How can a binder grip a surface that mixes greasy side chains with charged ones? The site on this target, a PilZ domain-containing protein from Andreprevotia, sets hydrophobic and charged strand residues beside a proline-rich loop. The binder is a nanobody, numbered sequentially along its chain. All structures and outcomes here are computed rather than measured.

Target: MSEAFTTPNRKIVGWRAAIILNPATPPLLGRVVEASSNTLVLLADQEIRSGQTCRLFIDLPGGAEKRYLDCKIKITTATLMGQISRFKLIGQIVDLSDQQRDLLNRALG

Starting nanobody: DVQLQASGGGSVQAGGSLRLSCVASQNVFGRWISGWYRQVPGSQRERVALIVYSFTSYAGSVEGRFTISRDNAKNSIYLQMNNLKPEDSAVYYCRAEYDGDYWGQGTQVTVSS

Folding the sequences together gives this model.
Amino acid sequence: MSEAFTTPNRKIVGWRAAIILNPATPPLLGRVVEASSNTLVLLADQEIRSGQTCRLFIDLPGGAEKRYLDCKIKITTATLMGQISRFKLIGQIVDLSDQQRDLLNRALG
Amino acid sequence: DVQLQASGGGSVQAGGSLRLSCVASQNVFGRWISGWYRQVPGSQRERVALIVYSFTSYAGSVEGRFTISRDNAKNSIYLQMNNLKPEDSAVYYCRAEYDGDYWGQGTQVTVSS
């Protein structure tokens, strides 16, 4: 079975992500591998516990202009992907401004 | 190929200020993570400041004294360094991470007591 689930408006993507856990530390780097209007699936080098909310910057694929998403997500699932030594993180998007919602919708197509 | 050119270093007395500049040959600073690092001979390069979009992060030893900024129209990042101390003496390097890992050639900062 492909990675594509039958959930409406889900998309397989490869968007790089910077996860802000603490304003005093460098961002944790990761990659969004699946996205929908309210859910993101990320791969990251570090576990983020279920229940945590974090700020997330996502480098969206570029047209003529710089585009990125600045949002908050609440982590609902964290799974160690043992063969690649990465954590699969599933997060619910907690808030989006109208402008950020438009950006996400355009990236989802 | 992306080239980064660092400038603005020099000698100052403790308590003084300097502003470092780094210009890129292409638009790389607004694309992902950029920053300033410093190195004292015999040590590893250490992070001084990072910027990714609207987020900035600083080493504890410089927080409150140094400010990183970016001007995308000029393909440049800057480091404003205030209240300089002798322990800030180092070669300062700018860095951009985007489709590669790019480093400037370094600019020397020397702070005398």

Each mutant is built on and compared with the baseline, the best design so far.

## Mutant 1

What does V52L do in the nanobody's CDR2?

Result: Predicted binding is much stronger, and this becomes the baseline. Val52 only grazes the target's Ala18, Pro27 and Phe57, whereas Leu52 packs against Phe57. Its extra reach probably fills a hydrophobic gap, although the binder's Ile33 loses contact with target Leu29.

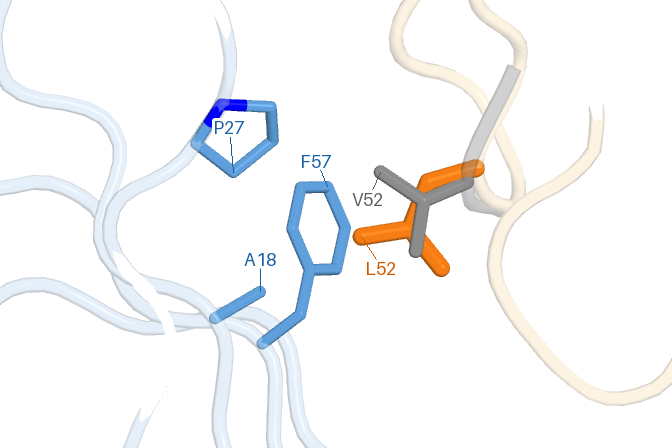
V52L near target Ala18, Pro27 and Phe57, with the old side chain gray, the new one orange and the target's residues blue. Only one of the repeated predictions is pictured each time, with dashes for its possible hydrogen bonds; the text counts only contacts that most of the models share.

## Mutant 2

How does L52S fare at the same position?

Result: It is strongly disfavored by the calculation, which finds no reliable binding arrangement. Small, polar serine probably cannot replace leucine's packing against target Phe57.

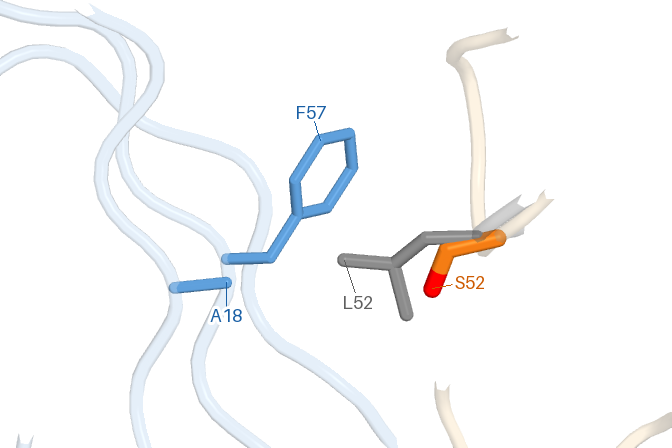
L52S laid onto the earlier design's pose, near target Ala18 and Phe57.

## Mutant 3

What about G30D/L52Y, in CDR1 and CDR2?

Result: The pair is predicted to be very damaging, and the nanobody's placement becomes uncertain. Tyrosine may be too bulky for leucine's place against target Phe57. However, replacing flexible Gly30, which skims target Lys66, could also be responsible.

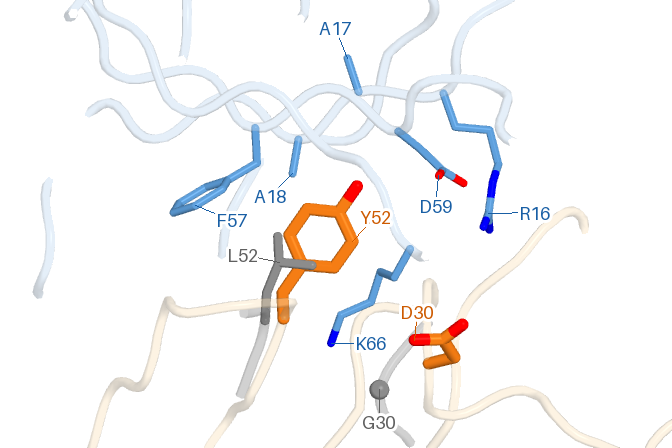
G30D/L52Y near target Arg16, Ala18, Phe57, Asp59 and Lys66.

## Mutant 4

What follows from Y53L/F55L, which swaps two CDR2 rings for leucines?

Result: The predicted effect is strongly negative, with no dependable model of the complex. In the baseline, Tyr53 rests on the target's Phe57 and Tyr68, and Phe55 on its Ile20, Pro23, Pro27 and Phe57. Flat rings may cover this surface better, though neither change is tested alone.

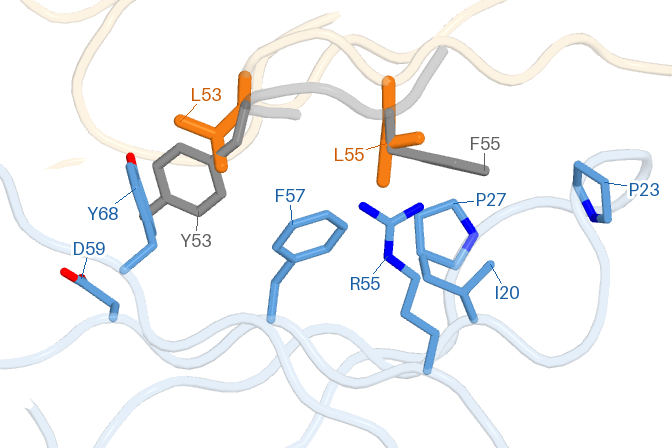
Y53L/F55L near target Ile20, Pro23, Pro27, Phe57 and Tyr68.

## Mutant 5

How does F55L/S57M behave in CDR2?

Result: It is predicted to impair binding severely. Leu55 keeps the target's Ile20 and Phe57 but loses the prolines. Met57 lies against target Thr25, Pro26 and Pro27, giving up serine's hydrogen bond to the Thr25 backbone, and the binder's Leu50 leaves Pro26. The new packing apparently cannot repay these losses.

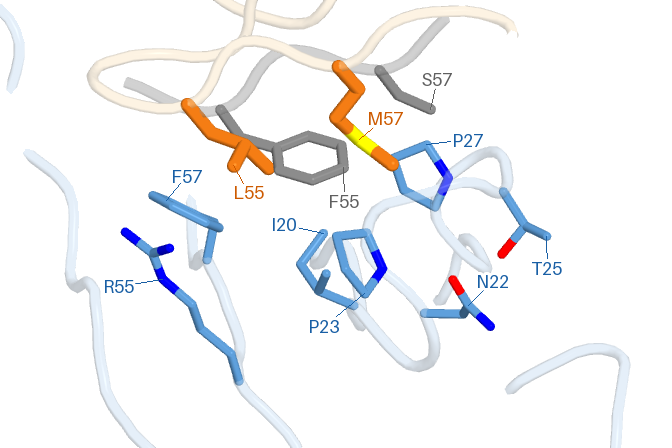
F55L/S57M near target Ile20, Pro23, Thr25, Pro27 and Phe57.

## Mutant 6

What happens with Y53F/Y98K, in CDR2 and CDR3?

Result: Predicted binding is far weaker, and no trustworthy pose emerges. Phe53 retains a ring for target Phe57 and Tyr68 but lacks the hydroxyl. Tyr98 makes a backbone hydrogen bond to target Arg16, so lysine there could bring like charges together. Either change may be at fault.

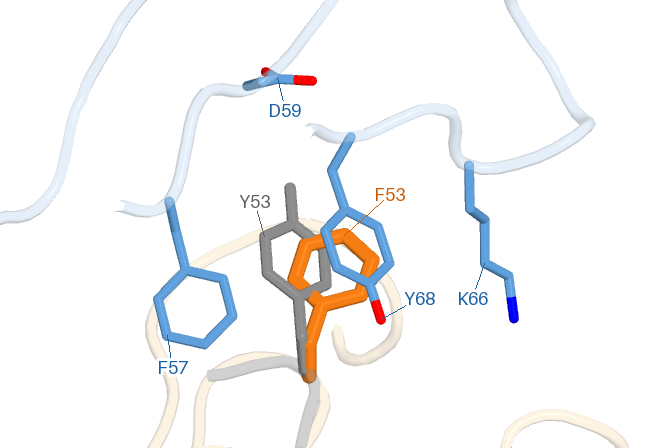
Y53F laid onto the earlier design's pose, near target Phe57, Lys66 and Tyr68.

## Mutant 7

Where does L50Q/F55I, both in CDR2, lead?

Result: The calculation strongly disfavors it. Leu50 packs on target Pro26, while polar Gln50 only brushes Pro26 and Pro27. Of Phe55's partners, Ile55 retains just Phe57. Thinner hydrophobic coverage at either position could explain the drop.

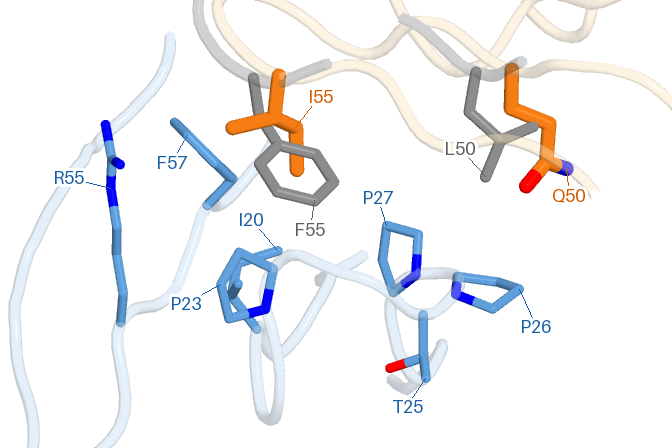
L50Q/F55I near target Ile20, Pro23, Pro26, Pro27 and Phe57.

## Mutant 8

What comes of G30W/W32L in CDR1?

Result: The pair is predicted to be highly damaging, leaving the pose unresolved. Trp32 spans the target's Arg16, Ala17, Ala18 and Asp59, an area leucine probably cannot cover. Tryptophan in place of Gly30, near target Lys66, might also crowd the loop.

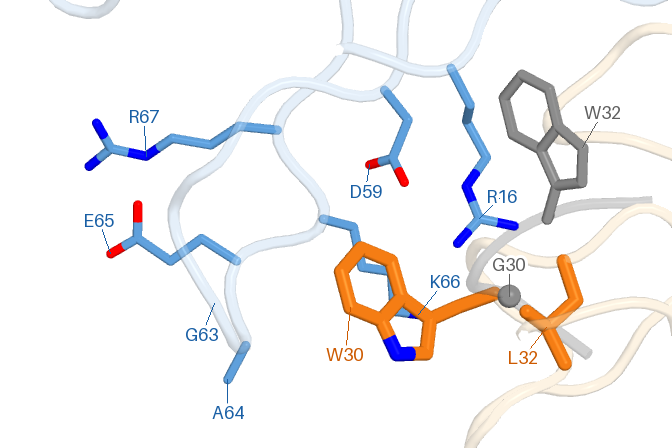
G30W/W32L laid onto the earlier design's pose, near target Arg16, Asp59 and Lys66.

## Mutant 9

What does removing a methyl group from CDR2 with T56S do?

Result: The change is predicted to be tolerated, with no clear gain, so the baseline stays. Both side chains make only glancing contact with target Pro23, suggesting that the methyl contributes little.

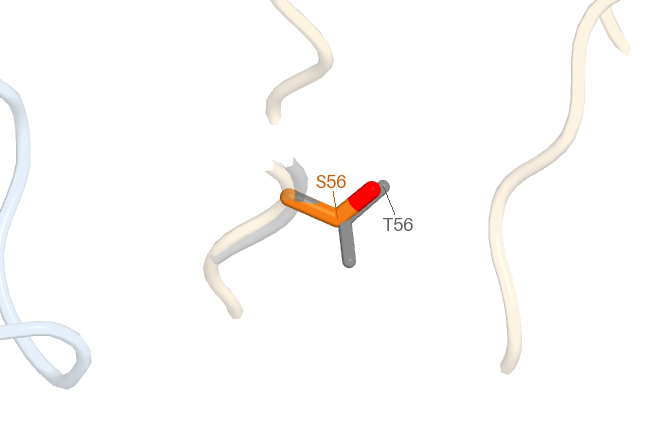
T56S, with no target residue close enough to be drawn.

## Mutant 10

How does G30Q/F55Y, in CDR1 and CDR2, compare?

Result: Predicted binding is about the same, and neither change is kept. Gln30 packs against target Lys66, which glycine only skims. Tyr55 holds Ile20 and Phe57 but loses the prolines. The binder's Arg47 gains a hydrogen bond to the target's Ala24 backbone, but its Ser54 loses one to Arg55 and its Arg31 nears the like-charged Lys66. Gains and losses may cancel. Since Leu55 also loses the prolines and its mutant fares far worse, the ring itself may matter more than those contacts.

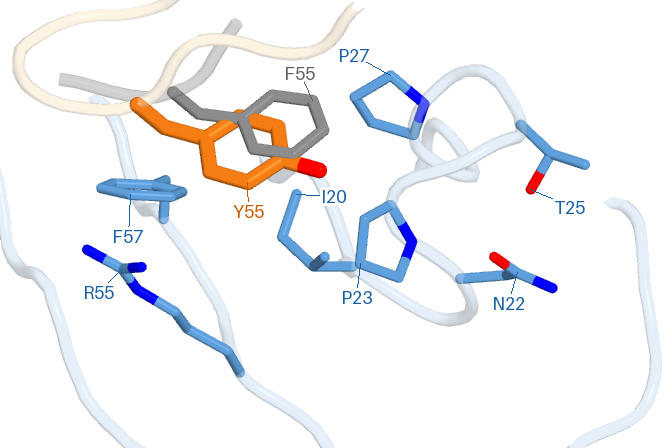
F55Y near target Ile20, Pro23, Pro27 and Phe57.

## Mutant 11

What is the effect of E97Y/Y98D in CDR3?

Result: It is predicted to improve binding and becomes the baseline. Glu97 has no steady partner, whereas Tyr97 packs on target Leu29, which the binder's Ile33 also regains. Asp98 replaces a backbone hydrogen bond to target Arg16 with a salt bridge. Both changes look chemically well matched, and their contributions cannot be separated.

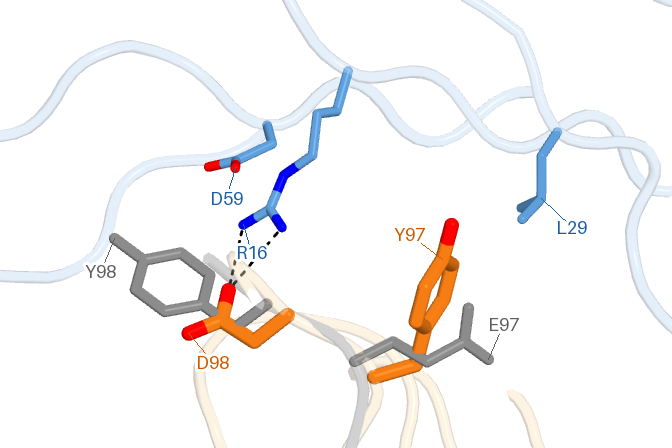
E97Y/Y98D near target Arg16, Leu29 and Asp59.

## Mutant 12

What happens with S54D/D98E, in CDR2 and CDR3?

Result: The predicted effect is negative. Asp54 turns serine's hydrogen bond with target Arg55 into a salt bridge, but also sits close to target Asp70. Glu98 keeps the Arg16 salt bridge and adds a backbone hydrogen bond. Repulsion from Asp70 is a plausible cause, though the longer glutamate may carry its own cost.

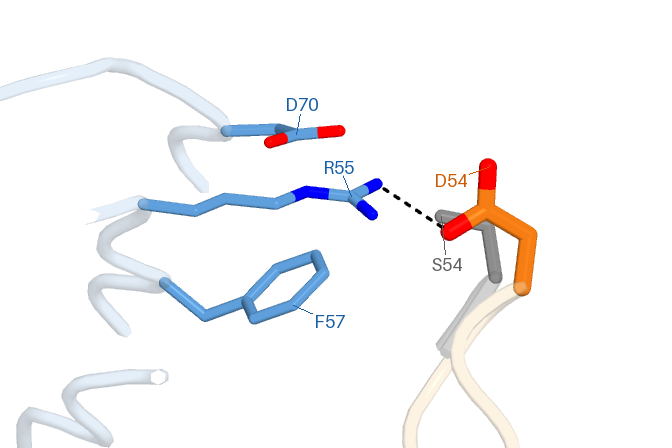
S54D near target Arg55, Phe57 and Asp70.

## Mutant 13

How does W32Y/Y53G, in CDR1 and CDR2, turn out?

Result: Predicted binding falls steeply, and no convincing pose is found. Tyr32 offers a smaller ring to the target's patch around Ala17 and Ala18. Gly53 removes the side chain that meets target Phe57, Lys66 and Tyr68. Both probably shrink the packing surface.

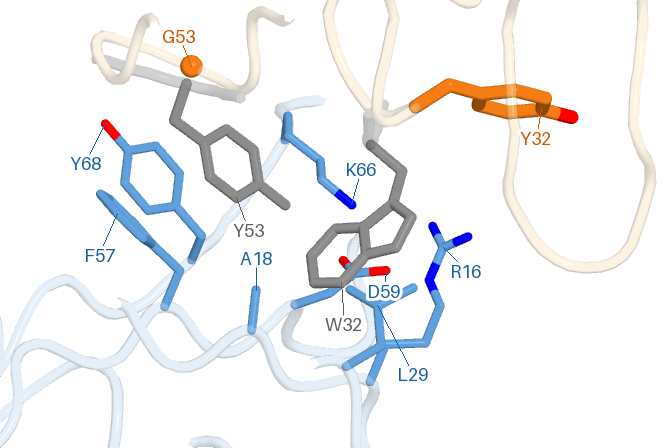
W32Y/Y53G laid onto the earlier design's pose, near target Arg16, Ala18, Phe57 and Tyr68.

## Mutant 14

And W32Y/L50K, in the same two loops?

Result: This pair is heavily disfavored by the calculation, again without a settled pose. Besides shrinking the ring at 32, it puts a charge where Leu50 meets the target's nonpolar Pro26. Every mutant lacking Trp32 fares badly, though each carries a second change.

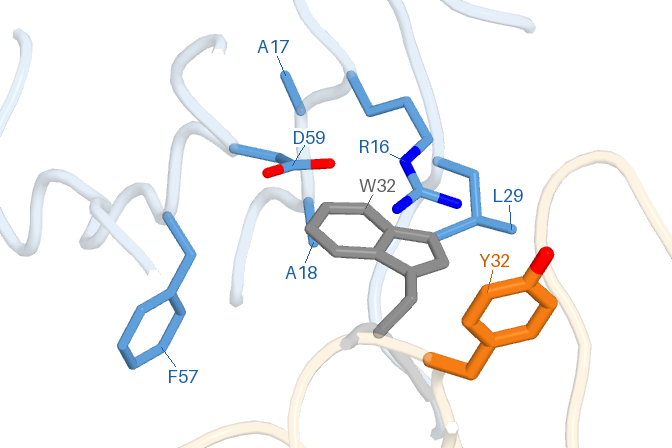
W32Y laid onto the earlier design's pose, near target Arg16, Ala17, Ala18 and Asp59.

## Mutant 15

What does N27D/S57T, in CDR1 and CDR2, bring?

Result: It is predicted to be advantageous and becomes the baseline. Ser57, by now hydrogen bonded to the backbone of target Pro23, gives way to a threonine that bonds to the backbones of both Pro23 and Ala24. Branching may help orient the hydroxyl. Neither Asn27 nor Asp27 touches the target steadily, so contacts cannot explain any part that change plays.

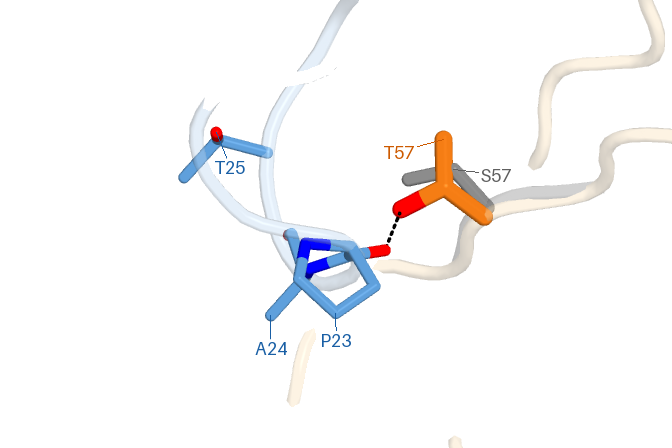
S57T near target Pro23, Ala24 and Thr25.

## Mutant 16

How does L50F/Y58Q fare in CDR2?

Result: Predicted binding is much weaker. Phe50 packs on target Pro27 instead of Pro26, while Gln58, like tyrosine, only grazes Ala24. The binder's Arg47 and Thr57 gain packing on Thr25 and Pro23, respectively. However, its Ser54 loses the bond to Arg55, Thr57 loses the bond to Ala24, and Phe55 leaves Pro27. The larger ring may displace its neighbors, but Y58Q could contribute too.

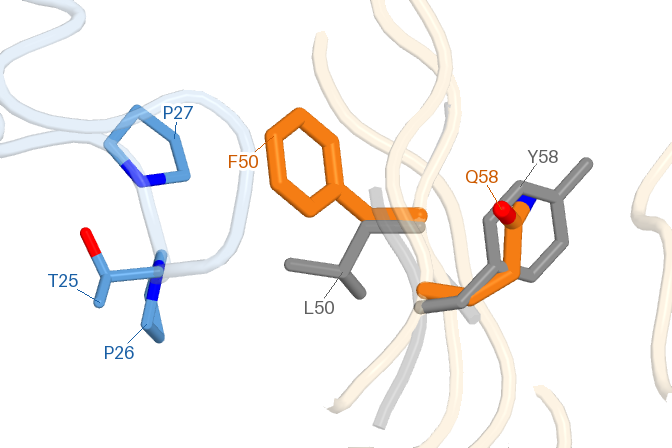
L50F/Y58Q near target Thr25, Pro26 and Pro27.

## What the target wants

The best design is mutant 15, which carries N27D/V52L/S57T/E97Y/Y98D. Its modelled interface is confident, and its predicted binding is far stronger than the starting nanobody's.

Final nanobody: DVQLQASGGGSVQAGGSLRLSCVASQDVFGRWISGWYRQVPGSQRERVALILYSFTTYAGSVEGRFTISRDNAKNSIYLQMNNLKPEDSAVYYCRAYDDGDYWGQGTQVTVSS

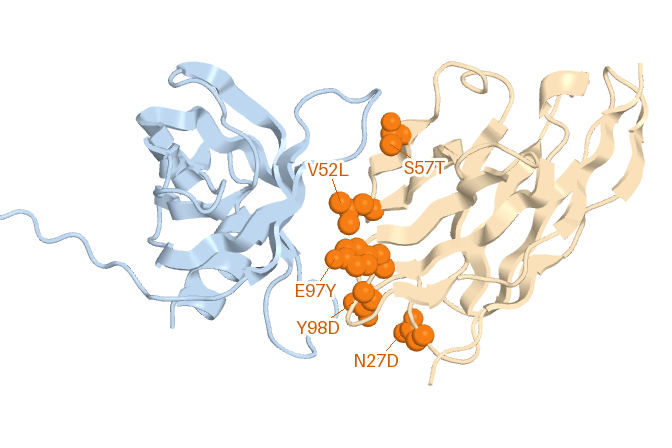
The final complex, with the target pale blue, the binder pale orange and side chains that differ from the start as orange spheres.

The predictions favor a hydrophobic cluster around target Phe57: leucine at binder position 52, tyrosine at 53 and an aromatic ring at 55. Leu52 has the clearest support, since the others are only changed in pairs. Binder Trp32 covers the target's Arg16 to Ala18 and Asp59, Leu50 rests on Pro26, and Ile33 and Tyr97 meet Leu29.

Around this core, the calculation favors aspartate at binder position 98 opposite target Arg16, neutral serine at 54 for Arg55, and threonine at 57 for the Pro23 and Ala24 backbone, where framework Arg47 also bonds to Ala24.

The predictions argue against serine at binder position 52. More tentatively, they disfavor tyrosine there, smaller side chains at 32 and 53, aliphatic ones at 55, polar or bulkier ones at 50, methionine at 57, a positive charge facing target Arg16 and a negative charge beside target Asp70.